Antibody Fv replacements against an ESX-1 secretion-associated protein

The target is an ESX-1 secretion-associated protein from Gryllotalpicola: MTEEDGPRGIVTDADTAYEAIRAINHATIWSGGIPAPTIYSVLGNLKTAIGFGTEQALGQLADRLVDSLDEYDVIEDSGGNPAESVAAAVDHLRAAAALAGQIGNHVSAAQNAIAGQGHRGRIDAGRS

The starting Fv, numbered sequentially along its heavy (H:) and light (L:) chains, is: VH: EVKLLESGPGLVQPSQTLSLTCTVSGFSLTKNEVSWVRQPPGKGLEWIAAIDEDGNAYYNSALKSRLSINRDTSKSQVFLKMNSLQTEDTAIYFCTRFDAFEPLDYWGPGTMVTVSS VL: DIQMTQSPPSLSASLGDKVTITCQASQDVYIAVAWYQQKPGKAPRQLIRYASELVLGTPSRFSGSGSGRDFSFSISNVASEDIASYYCLQIYRGLTFGAGTKLEIK

This is the structural model for those sequences.
Amino acid sequence: MTEEDGPRGIVTDADTAYEAIRAINHATIWSGGIPAPTIYSVLGNLKTAIGFGTEQALGQLADRLVDSLDEYDVIEDSGGNPAESVAAAVDHLRAAAALAGQIGNHVSAAQNAIAGQGHRGRIDAGRS
Amino acid sequence: EVKLLESGPGLVQPSQTLSLTCTVSGFSLTKNEVSWVRQPPGKGLEWIAAIDEDGNAYYNSALKSRLSINRDTSKSQVFLKMNSLQTEDTAIYFCTRFDAFEPLDYWGPGTMVTVSS
Amino acid sequence: DIQMTQSPPSLSASLGDKVTITCQASQDVYIAVAWYQQKPGKAPRQLIRYASELVLGTPSRFSGSGSGRDFSFSISNVASEDIASYYCLQIYRGLTFGAGTKLEIK
């Protein structure tokens, strides 16, 4: 992976994650009830995508941001100290990573709670 | 540059059917949702209908029986029809782009519809 | 359906004041609330998404807060260009606007 492909490729990957969550929100704003087998499948992907996988990704991004101080001629508009700005961002990224781990734990527990549930079709919306 | 533009009849009589067109540019109807929002004179905003990127229609529950929303993606147009018009349907009708992360971020200028005998 | 109860319906402020507008949802909408400014004769303009996040181009004197059912929108250091009606919108289940608040400047 070249520097040009890496940073540009990662931005596109973040855009894809953005669009996937946007699509879920679009669908669920308009939907009625969603049965457990469908929620189970969604939660299975989300516990990794927004939970444990994001925990790893945020930690790695924090580390790569630290690494950049030694690899680029970094400047700031106000003449500030880039190392202090990076340290502040890293503190927040590592806190966010820990929260993503907690998201993974809770989404996994939610998925497990409905793992044995199914359904026999819709109840007639006309009340009979 | 994202733009939306409404067009409609202006004046209509009670019991007639309203037909409105929203022409969009700068985005694709197959990748974006469009909503209609109306505003009676001196009153607030009311969401009335939407069409999503797959062509599914959604309606304000109070108005659903009188509404139909459709589109022609090749012409970049969204169409709203409202049956059985009453004077209470007098309003400015806006079309606007819906996005769950930037809800109703771009609006047309609106078109005034007056329902009067 | 989710109702959004917005108050006050109108208010009058002096230049430089801080004003606050509230919206209450009839059920939990988490942070799925946006705020709009509508100047007379114009289409609405989005100012805030997710209860508190200013959209690009929103002056920093605007702010929003809240979660669940109770939301606030504030303008600090009110300016003459802030004469408008303001609306909250929930997008958690369908779309519902608050009734709006007219802001006048003395």

All structures and binding outcomes here are computed predictions, not measurements.

H:E33K, in CDR-H1, is predicted to bind far worse than the starting design, which remains the template. H:Glu33 lies against target His26 and hydrogen-bonds to it and to target Trp30. With lysine, the complex cannot be modelled reliably. A positive charge may be unwelcome beside these rings.

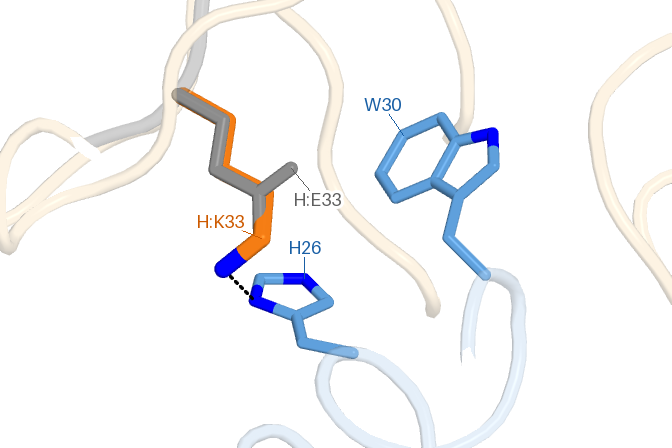
H:E33K beside target His26 and Trp30, with the old side chain gray, the new one orange and target residues blue. Throughout, dashed lines are the polar contacts of just the one model drawn; the text goes by what most predictions agree on, which may be fewer bonds.

Combining H:F101T with L:Y50M lowers predicted affinity, and neither is kept. H:Phe101 in CDR-H3 rests on the target helix at Tyr18, Ile21 and Arg22, while L:Tyr50 in CDR-L2 only grazes Asn25. The mutant's placement is uncertain. Losing the well-seated phenyl ring is the likelier cause, though the pair does not isolate it.

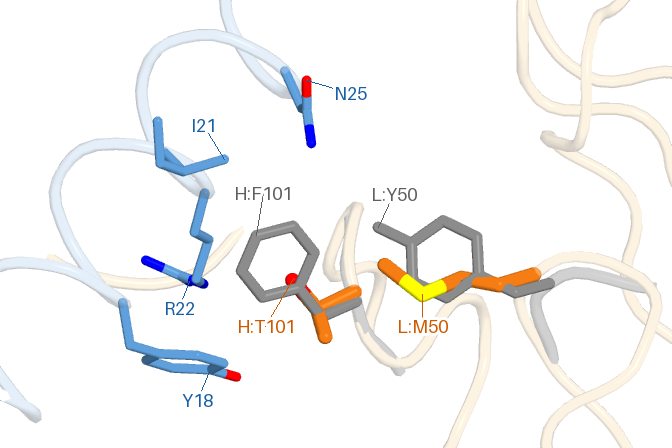
H:F101T and L:Y50M with target Tyr18, Ile21, Arg22 and Asn25.

H:A50I with L:R93F leaves predicted affinity about the same, so the template stands. In CDR-H2, isoleucine meets target Trp30 as alanine does. L:Phe93 in CDR-L3 brushes Ile29 and Ser31 like the arginine before it, and Thr28 just as lightly. Elsewhere, H:Phe98 loses contact with His26.

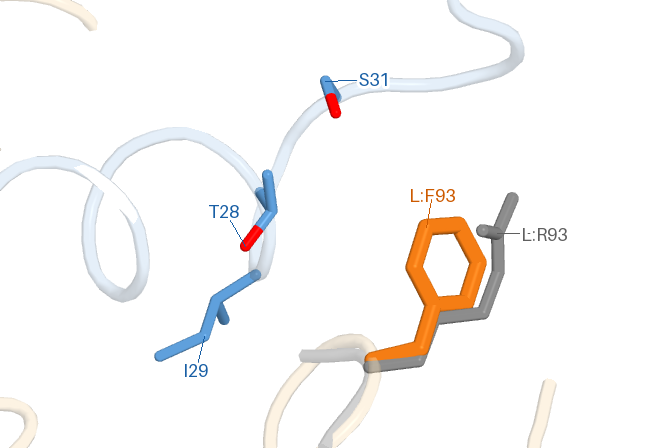
L:R93F near target Thr28, Ile29 and Ser31.

H:F101K alone is expected to hurt greatly and is dropped. The phenyl contact with target Tyr18, Ile21 and Arg22 gives way to a model with no dependable binding position. Lysine probably covers this patch poorly, and it would bring a positive charge close to Arg22.

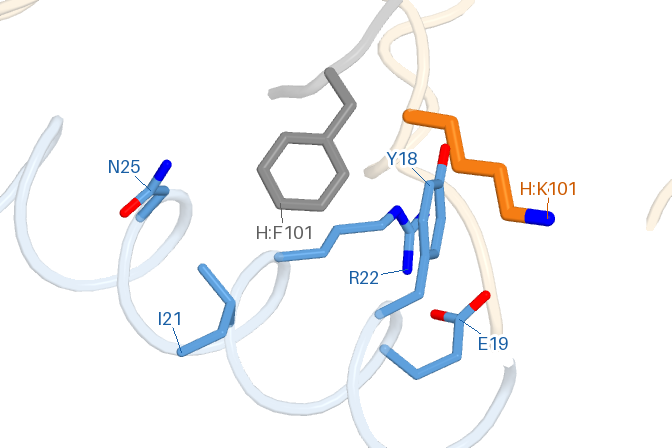
H:F101K laid onto the template's pose, with target Tyr18, Glu19, Ile21, Arg22 and Asn25.

L:Y92F is predicted to bind better and becomes the template. This CDR-L3 replacement removes only a hydroxyl, and both rings merely skim target Ile29, so the contacts do not explain the gain.

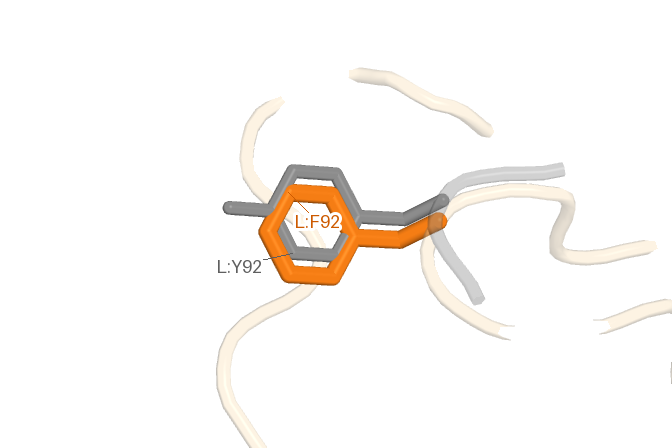
L:Y92F, with no target residue close enough to be drawn.

L:G94N is predicted to be harmless but no improvement, and it is not carried forward. L:Gly94 in CDR-L3 makes a main-chain hydrogen bond with the backbone of target Ile29. Asparagine preserves that bond and also leans on Trp30, so there appears to be room for a side chain.

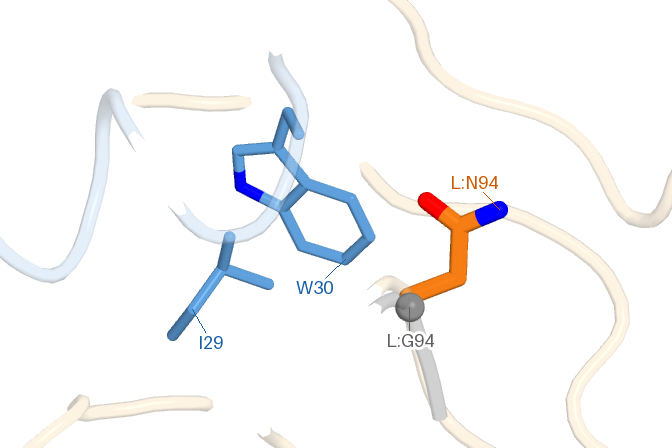
L:G94N beside target Ile29 and Trp30.

Pairing H:Y58F with L:G94R makes little difference to predicted binding, and the template stays. H:Phe58 in CDR-H2 sits against target Trp30 as tyrosine does. L:Arg94 keeps the backbone bond to Ile29 and reaches Trp30, as does H:Phe98, but H:Glu53 loses its hydrogen bond to His26. The gains and the loss may cancel.

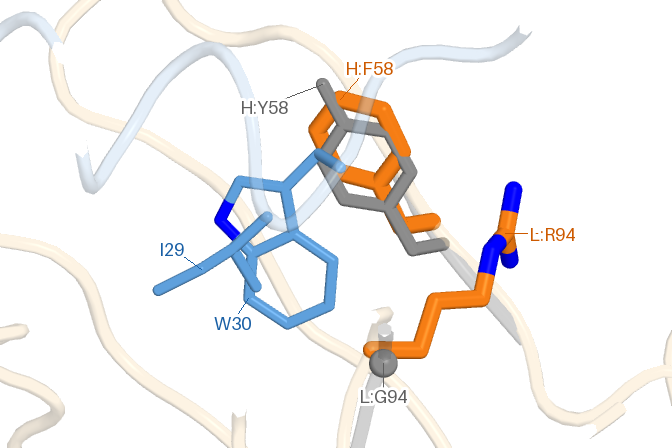
L:G94R and H:Y58F with target Ile29 and Trp30.

With L:L95V, predicted affinity is essentially unchanged, and leucine is retained. Both side chains contact target Trp30 from CDR-L3, which suggests that a somewhat shorter hydrophobic residue serves equally well.

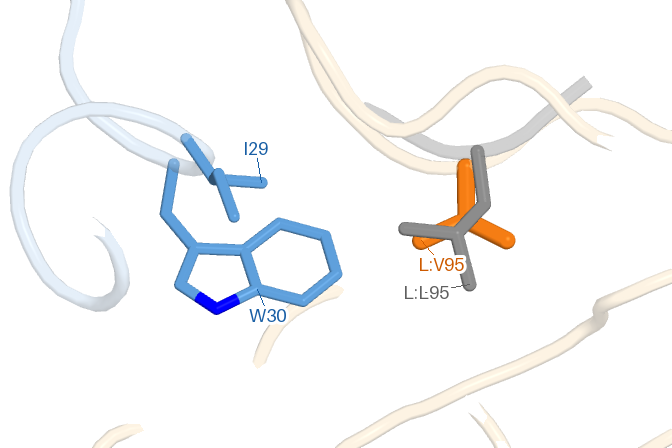
L:L95V near target Ile29 and Trp30.

H:F101W together with L:F92D is predicted to be very harmful, and both are discarded. The template's phenylalanines lie on target Tyr18, Ile21 and Arg22 and at the fringe of Ile29, respectively, whereas the mutant cannot be placed with confidence. The indole may be too bulky, the aspartate may unsettle CDR-L3, or both.

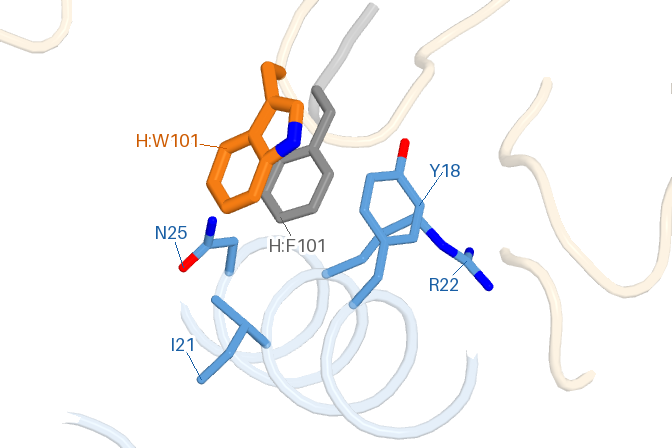
H:F101W with target Tyr18, Ile21, Arg22 and Asn25.

The double mutant H:E33R and H:Y58R is predicted to bind worse and is set aside. H:Arg33 trades glutamate's hydrogen bond to target Trp30 for one to the His26 backbone and touches both residues. H:Arg58 still meets Trp30. Since contact persists, the cost may lie in the added positive charge, as suspected for H:E33K, but either arginine could be responsible.

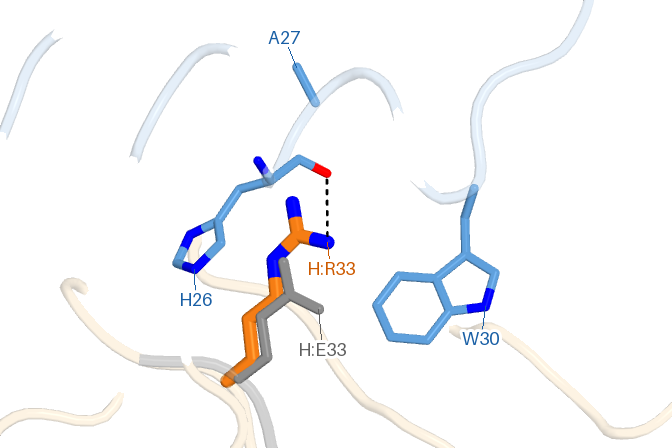
H:E33R with target His26, Ala27 and Trp30.

For H:Y58H with L:G94N, predicted affinity is higher, and both enter the template. Histidine takes over tyrosine's contact with target Trp30, asparagine adds its own while keeping the backbone bond to Ile29, and H:Phe98 now touches Trp30 too. L:G94N alone is neutral in the same background, so the gain seems to need the smaller, polar ring of H:His58, by itself or with the asparagine.

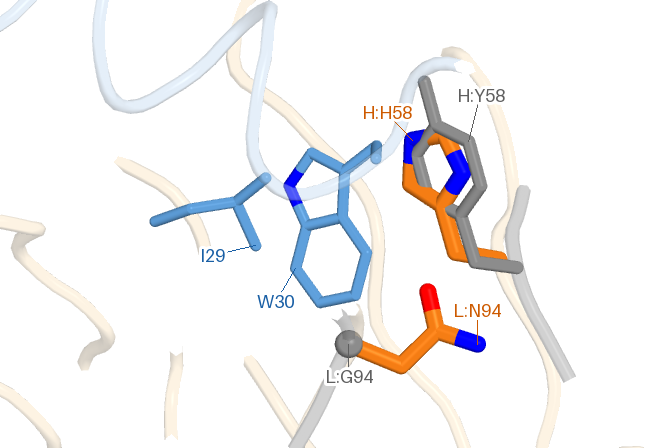
L:G94N and H:Y58H with target Ile29 and Trp30.

L:R93Y is expected neither to help nor to hurt, so arginine stays. Glancing contacts with target Ile29, Ser31 and Gly32 become a firmer one with Ser31. As with the earlier phenylalanine, a ring here seems to offer no advantage.

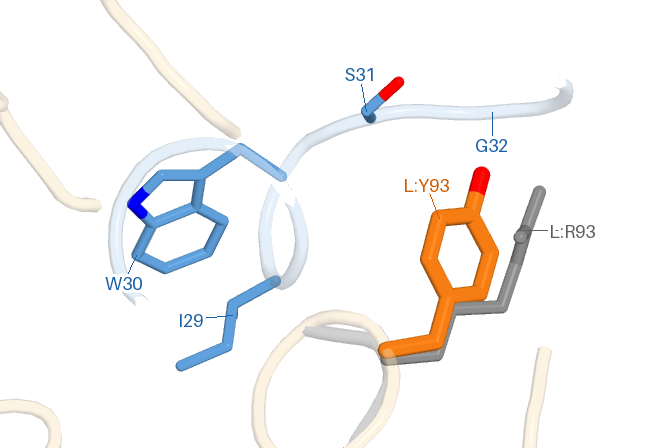
L:R93Y near target Ile29, Trp30, Ser31 and Gly32.

L:L95T is predicted to be harmful and is not adopted. Leucine sits firmly against target Trp30, while threonine hardly reaches it. Threonine is about the size of the tolerated valine, so polarity is the more likely problem.

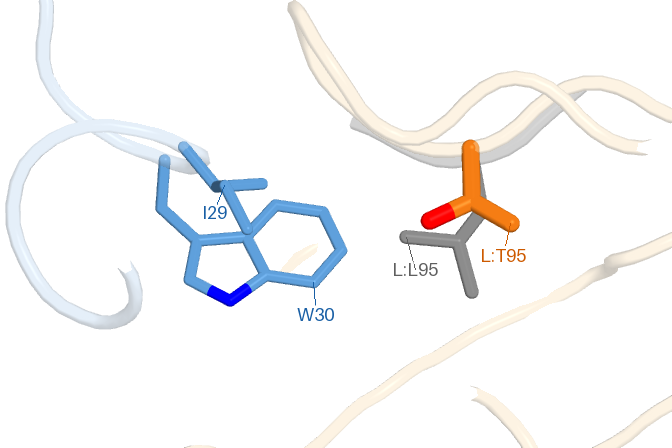
L:L95T near target Ile29 and Trp30.

Predicted affinity is much lower for L:N94S with L:L95D, and the template is unchanged. Serine holds the backbone bond to target Ile29 but gives up Trp30, which aspartate only grazes. H:Phe98 also leaves Trp30, and H:Glu33 no longer rests on His26. A new hydrogen bond from L:Arg93 to the Ser31 backbone does not appear to compensate. The result fits a need for nonpolar cover around Trp30, though the two replacements cannot be separated.

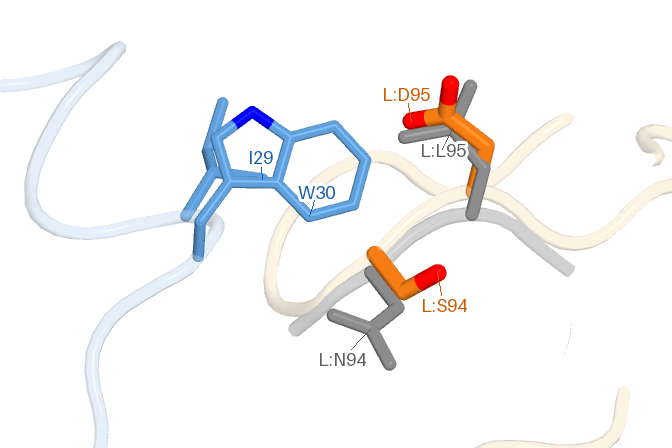
L:N94S and L:L95D with target Ile29 and Trp30.

H:E33I is expected to help and joins the template. Glutamate's hydrogen bonds to target His26 and Trp30 give way to nonpolar contact with both. H:Glu53 gains a salt bridge to Arg22, while H:Ala100 loses its packing against His26. The acid is evidently dispensable in the model, and a branched hydrocarbon may suit the two rings better than either charge.

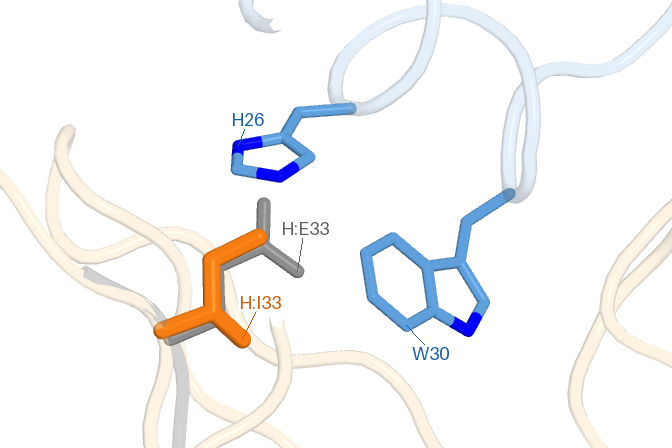
H:E33I beside target His26 and Trp30.

H:F98L with H:P103A, both in CDR-H3, is predicted to bind better, and the pair is carried forward. H:Phe98 touches target Ile29 and Trp30, whereas leucine touches only Trp30. Neither residue at H:103 makes lasting target contact. H:His58 gains a hydrogen bond to Trp30 and H:Ala100 settles back against His26, although the H:Glu53 salt bridge to Arg22 disappears. The loop may fit more comfortably, but neither replacement can be credited alone.

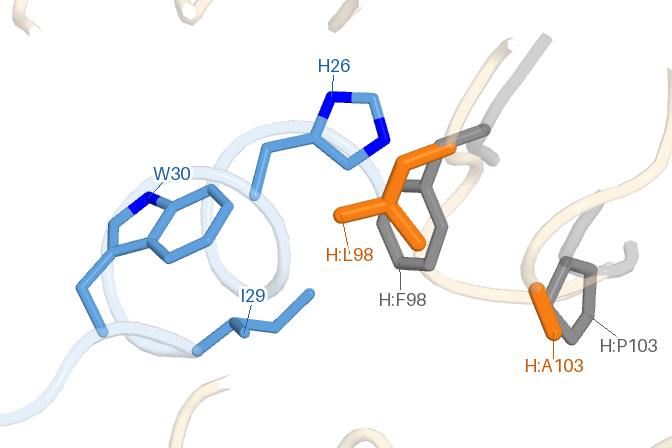
H:F98L and H:P103A with target His26, Ile29 and Trp30.

H:I33P with H:A100I is expected to hurt, and neither is taken up. Proline still meets target His26 and Trp30. H:Ile100 keeps alanine's backbone hydrogen bond to His26 and extends its contacts from Asn25 and His26 to Arg22 and Ile29. H:Asp52 reaches Trp30, but H:Trp47 loses Trp30, H:Glu53 its bond to His26, and H:Asp99 its packing on Arg22. Extra bulk or a stiffened CDR-H1 may displace these neighbors.

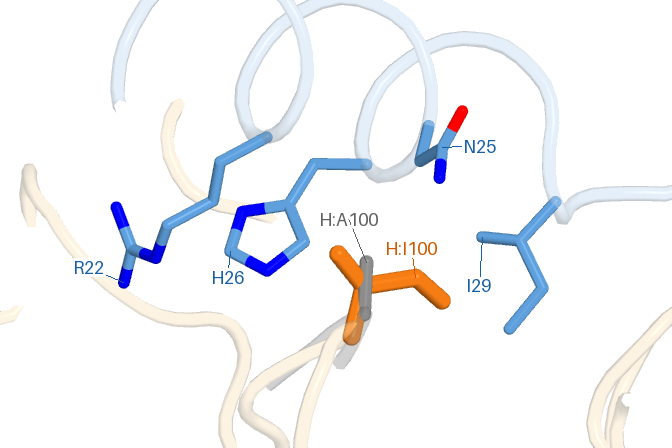
H:A100I with target Arg22, Asn25, His26 and Ile29.

The best design carries H:E33I, H:Y58H, H:F98L, H:P103A, L:Y92F and L:G94N. It is predicted to bind far better than the start, with a confidently modelled interface: VH: EVKLLESGPGLVQPSQTLSLTCTVSGFSLTKNIVSWVRQPPGKGLEWIAAIDEDGNAHYNSALKSRLSINRDTSKSQVFLKMNSLQTEDTAIYFCTRLDAFEALDYWGPGTMVTVSS VL: DIQMTQSPPSLSASLGDKVTITCQASQDVYIAVAWYQQKPGKAPRQLIRYASELVLGTPSRFSGSGSGRDFSFSISNVASEDIASYYCLQIFRNLTFGAGTKLEIK

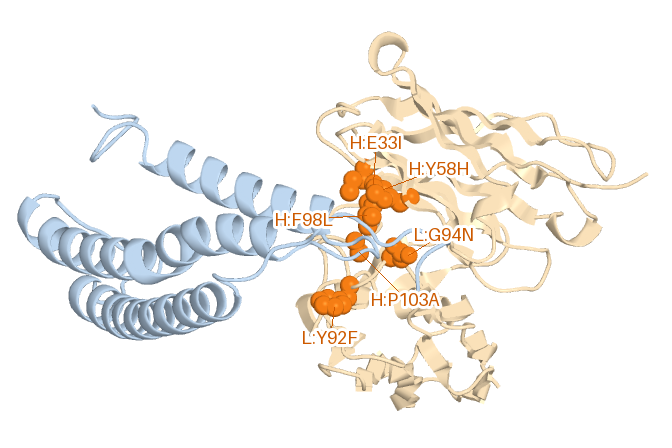
The final complex, with the target pale blue, the binder pale orange and side chains that differ from the start as orange spheres.

Against this target, the predictions favor enclosing Trp30, in the loop after the helix, with uncharged and mostly hydrophobic side chains. H:Ile33, framework H:Trp47, H:Ala50, H:Leu98 and L:Leu95 supply that cover, with valine acceptable at L:95, and H:His58 adds both contact and a hydrogen bond. L:94 holds the backbone of Ile29 with every residue tried, and in the final model its asparagine also bonds to Ser31. L:93 accepts arginine or an aromatic ring, while L:92 does better with phenylalanine than tyrosine.

Along the target helix, the models favor H:Phe101 on Tyr18, Ile21 and Arg22, and every mutant lacking it loses a reliable pose. The best design also keeps H:Asp99 in a salt bridge with Arg22, the small H:Ala100 against Asn25 and His26, and H:Glu53 hydrogen-bonded to His26, although none of these is tested singly. The predictions argue against positive charge at H:33 or H:101, polar or acidic residues at L:95, and added contacts that come at the expense of existing ones.